Client: Which surface of the bacterial XisI protein does this nanobody cover?

The target sequence is: MDTLDGYRQVIRAVLNPYTQLAYANVDVRNLAAFDADTDQYVILSEGWNGQRHHHGCLIHIEIRNGKVWIQRDGTEDGIATELVAAGISETDIVLGFQEPSVRPHTGFAVA

The starting nanobody is: QLQLVESGGGLVQAGGSLRLSCTASGFSVLMGWFRQGPGKEREFVASIIVVTGKTYYADSVKGRFTISRDNAKNTLYLQMNSLKSEDTAVYYCAAGESIRIRLISRLSLYDYWGKGTRVTVSS

Backbone model:
Amino acid sequence: MDTLDGYRQVIRAVLNPYTQLAYANVDVRNLAAFDADTDQYVILSEGWNGQRHHHGCLIHIEIRNGKVWIQRDGTEDGIATELVAAGISETDIVLGFQEPSVRPHTGFAVA
Amino acid sequence: QLQLVESGGGLVQAGGSLRLSCTASGFSVLMGWFRQGPGKEREFVASIIVVTGKTYYADSVKGRFTISRDNAKNTLYLQMNSLKSEDTAVYYCAAGESIRIRLISRLSLYDYWGKGTRVTVSS
């Protein structure tokens, strides 16, 4: 298994638990949309809080130019931390939700 | 359905060593070892993120036990050195489809279990 194939497996496995989260007092669920052909890994949050429709992206990760881009991270603990703990190199992770001028100061890759 | 088969258990003197093996019928991203001593709850021993090789250990076994994997044989190992009577237990191989590092020691993170292999450490 090459490095990127290994990263794809880690990304799926790190994101899987979010599809099983239960939200108290609301009818909301998380859904996975994973596409290895385009390397898009998305967790959507969708449902109803009373009469209010709830819909949004909780997490968006993509593999781009050989690196793992975190384009959206709505988690409390931070998804980058989970990826690093699972063995993805910090030099292979880009915090895509940060403005490019900030990225050199994060300890992750700039691009 | 992933199948896990442990082997290598037995009787060993305190201070001795033993290597456990677990053969898996297929791929899993997370594999680990748990144990259950007499009259005790099943507890975490060690785990490995198969594709990256990252390892985690219970404090009680750090420095004495080593988890490893042979990808060609699809086999997980637990090398147990400096064995103590408190290491006496049935050792279970486990595998999981999800990674949540803060929950790495929790039984619920692991979806598949072997039947266990017995290790007895005599004084």

Consultant: It covers a largely helical patch, formed by the target's N-terminal stretch around A13 and a second stretch around A86. Numbering is sequential along each chain, with no antibody scheme. All structures and outcomes here come from modelling, and none has been checked by experiment.

Client: Call the best design so far the parent, and compare each trial with it. What does the binder replacement V29I do?

Consultant: It is computed to be favorable and becomes the parent. In the binder's CDR1, V29 rests on target A13, while the longer isoleucine also reaches Q9. That extra packing may outweigh two lost hydrogen bonds, from binder E97 to target N16 and from binder R100 to target Y18.

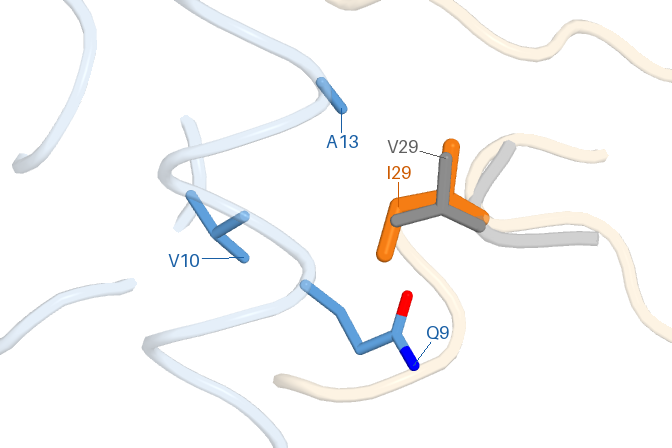
V29I beside target Q9, V10 and A13, with the old side chain gray, the new one orange and target residues blue. Only one of the repeated predictions is pictured each time, with dashes for its possible hydrogen bonds; the text goes by what most predictions agree on, which may be fewer bonds.

Client: What about I101W, in CDR3?

Consultant: The computed effect is neutral, so the parent stays. Both residues lie against target E82 and A85 and hydrogen-bond to E82 through their backbone. The large ring finds no additional partner.

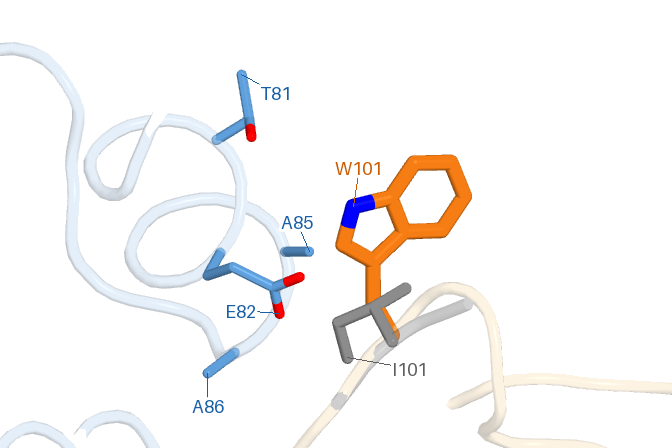
I101W with target T81, E82, A85 and A86.

Client: And I99R, in the same loop?

Consultant: That is computed to be strongly unfavorable. Binder I99 sits against target A13, V14 and A86 and shares a backbone hydrogen bond with A13. The arginine variant cannot be placed reliably, perhaps because this nonpolar patch offers nothing to offset a buried charge.

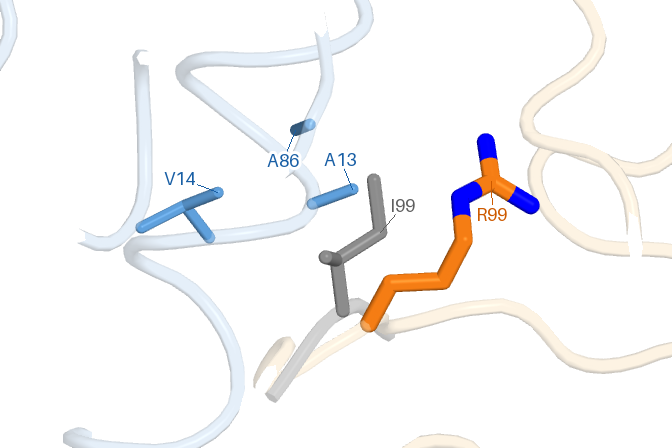
I99R laid onto the parent's pose, with target A13, V14 and A86.

Client: How does K54N fare in CDR2?

Consultant: It is computed to be unfavorable. Lysine lies against target A86, whereas asparagine hydrogen-bonds to the backbone of A85, and binder I49 also loses its contact with A86. The new bond apparently does not repay the lost packing.

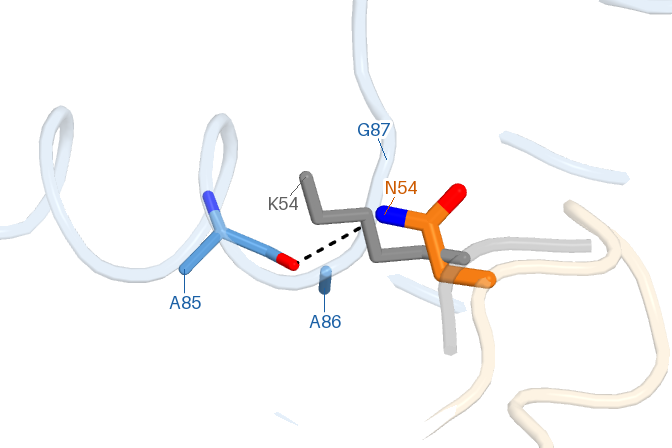
K54N near target A85, A86 and G87.

Client: What happens with R100I in CDR3?

Consultant: This replacement is computed to be favorable and is carried forward. The parent's arginine only grazes target Y18, D77 and E82, while isoleucine settles on P17. Binder I99 also gains target V10, although binder R102 loses its salt bridge to target D77. Nonpolar packing seems to be worth more here than those charged contacts.

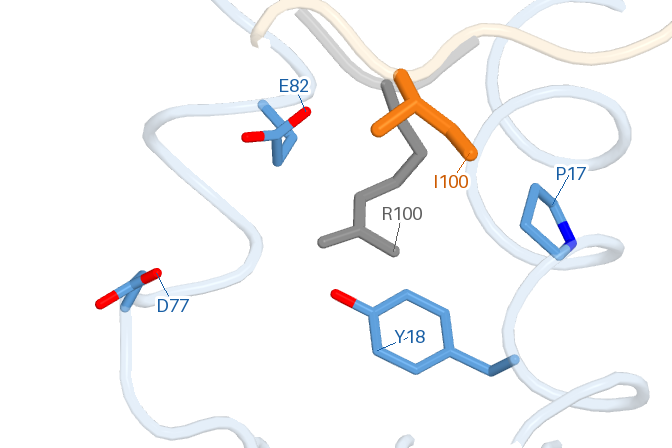
R100I among target P17, Y18, D77 and E82.

Client: Suppose valine returns, with I29V?

Consultant: The reversal is computed to be unfavorable. Valine keeps target A13 but gives up Q9, which supports the idea that isoleucine's extra carbon supplies useful reach.

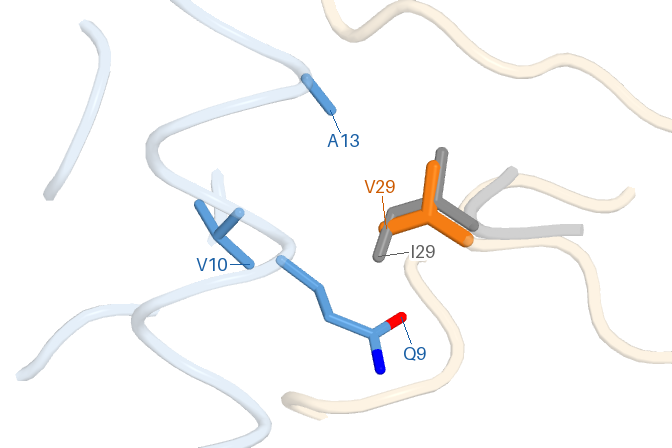
I29V beside target Q9, V10 and A13.

Client: What does K54H do?

Consultant: Histidine is computed to be unfavorable. It touches target G87 as well as the A86 that lysine already covers, so the contacts do not explain the decline.

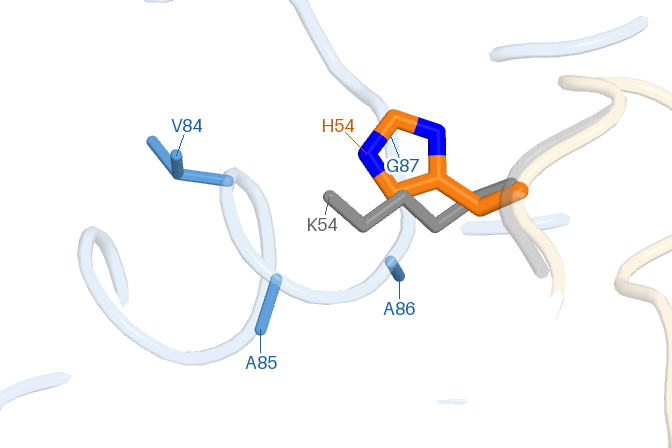
K54H with target V84, A85, A86 and G87.

Client: And I101P?

Consultant: It is computed to make little difference, and I101 stays. Proline has no backbone NH and loses the hydrogen bond to target E82, but it packs against that residue while keeping A85. The two changes may cancel.

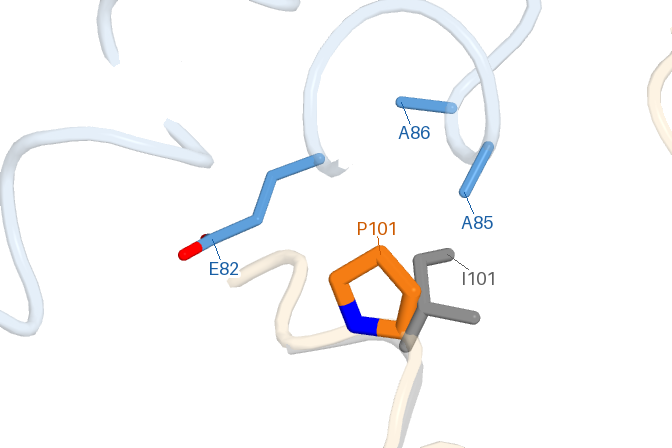
I101P near target E82, A85 and A86.

Client: How about E97W, early in CDR3?

Consultant: The computed result is strongly unfavorable. Either side chain merely brushes target A13. Elsewhere, binder F27 gains target M1 and binder I99 loses target V10, so the bulky ring may act indirectly by shifting the loops.

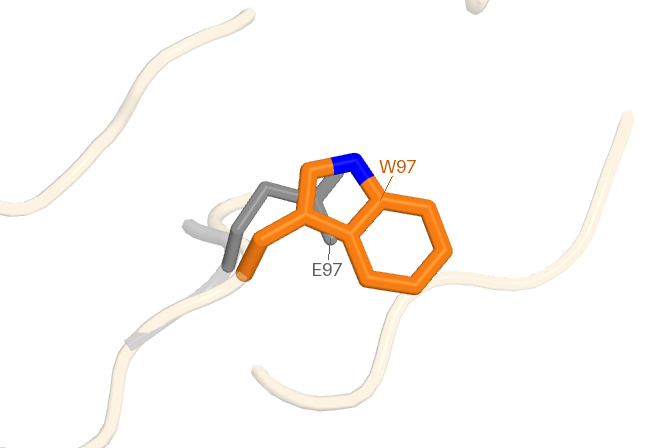
E97W, with no target residue close enough to be drawn.

Client: What comes of S98T?

Consultant: Threonine is computed to be unfavorable. Like serine, it rests on target P17, and the contacts leave the cost of its added methyl group unexplained.

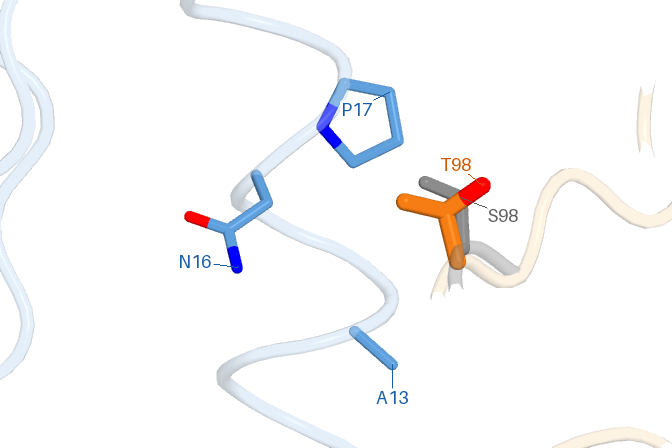
S98T beside target A13, N16 and P17.

Client: What about swapping isomers, with I100L?

Consultant: That is computed to be strongly unfavorable. Leucine still meets target P17, but binder I99 loses target V10. Isoleucine branches nearer the backbone, which might matter for the local fit or the shape of the loop.

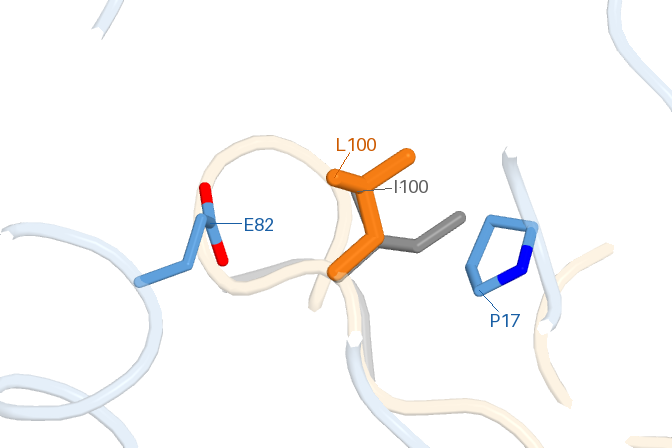
I100L with target P17 and E82.

Client: And K54S?

Consultant: Serine is computed to be unfavorable, so K54 remains. The short side chain scarcely reaches target A85, A86 and G87, and probably cannot replace the packing of lysine's long carbon chain against A86.

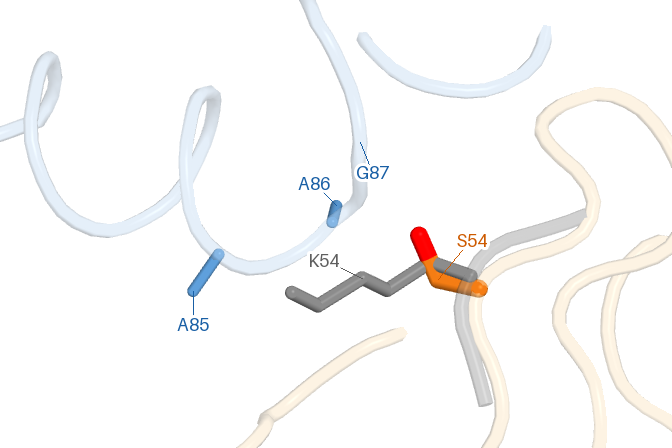
K54S near target A85, A86 and G87.

Client: How does I29R turn out?

Consultant: It is computed to be unfavorable by a wide margin. Isoleucine fits against target Q9 and A13, whereas the arginine variant has no dependable modelled position on the target. A long, charged side chain plausibly fits poorly against this helix face.

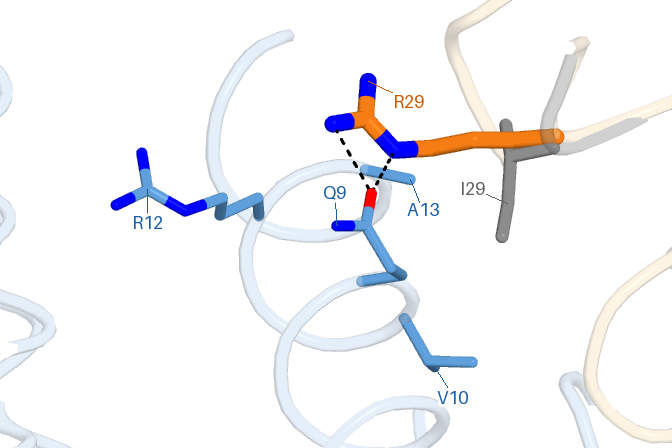
I29R with target Q9, V10, R12 and A13.

Client: What does V51P do in CDR2?

Consultant: Proline is computed to be favorable and joins the parent. Valine contacts target M1 and G6, while proline keeps G6 and trades M1 for Q9 and V10. Binder T52 gains target Y7, although binder S98 eases away from target P17. The compact, rigid ring may seat the loop more snugly on the helix.

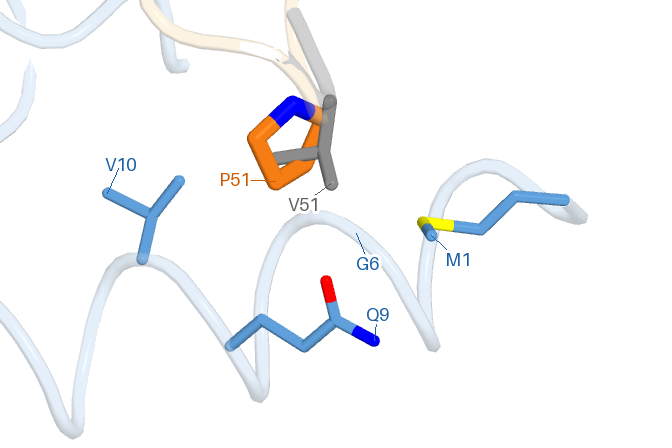
V51P among target M1, G6, Q9 and V10.

Client: What is the effect of I100L on this parent?

Consultant: Again it is computed to be strongly unfavorable. Both isomers touch target P17, and this time no contact is lost elsewhere. The earlier loss of V10 therefore cannot be the whole explanation, and a preference for isoleucine's shape remains an inference.

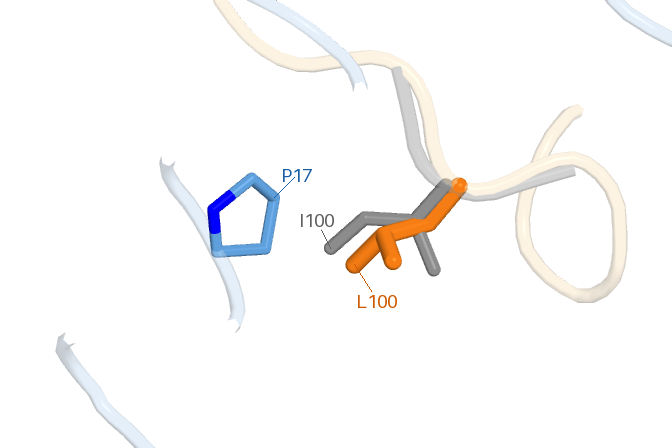
I100L beside target P17.

Client: And S98N?

Consultant: The computed outcome is essentially unchanged, so S98 stays. Serine now only skims target A13 and P17. Asparagine restores packing against P17, but an added contact need not improve a design.

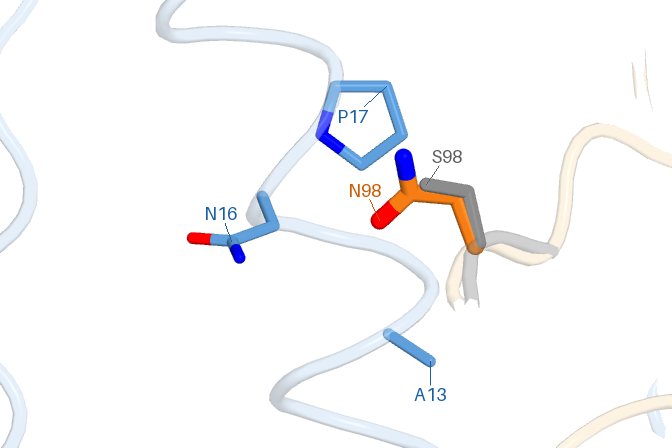
S98N with target A13, N16 and P17.

Client: Which design comes out best overall?

Consultant: The one carrying V29I/V51P/R100I. It is computed to be far more favorable than the start, and its interface is predicted with confidence.

Its sequence is: QLQLVESGGGLVQAGGSLRLSCTASGFSILMGWFRQGPGKEREFVASIIVPTGKTYYADSVKGRFTISRDNAKNTLYLQMNSLKSEDTAVYYCAAGESIIIRLISRLSLYDYWGKGTRVTVSS

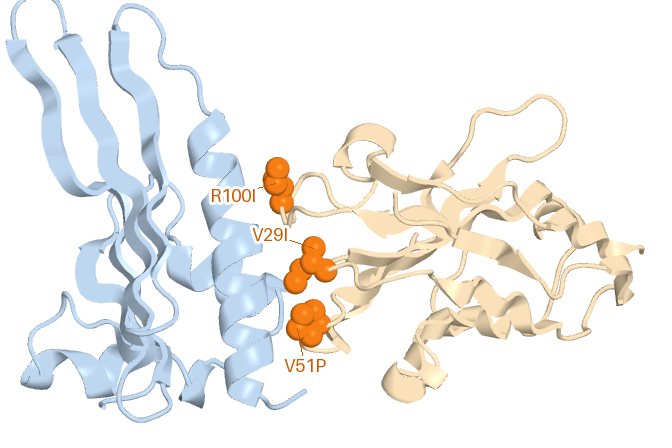
The whole final complex, with the target pale blue, the binder pale orange and side chains that differ from the start as orange spheres.

Client: So what does this target want from a binder?

Consultant: The predictions favor closely fitted nonpolar side chains against its helices. Binder I99 is central, lying on target V10, A13, V14 and A86 with a backbone hydrogen bond to A13. Around it, they favor isoleucine at binder position 29 against target Q9 and A13, proline at 51 against G6, Q9 and V10, and isoleucine at 100 against P17.

At the other edge, binder K54 covers target A86 and G87 and is preferred to asparagine, histidine or serine. Binder T52 and Y56 hydrogen-bond to the target backbone at A86 and A85, respectively, though no trial tests their importance. Binder position 101 is tolerant, accepting tryptophan or proline without gain, and position 98 accepts serine or asparagine.

The predictions argue against arginine at binder positions 29 and 99, tryptophan at 97 and threonine at 98. They also warn against treating similar side chains as interchangeable: valine at 29 falls short of isoleucine, and leucine at 100 falls far short.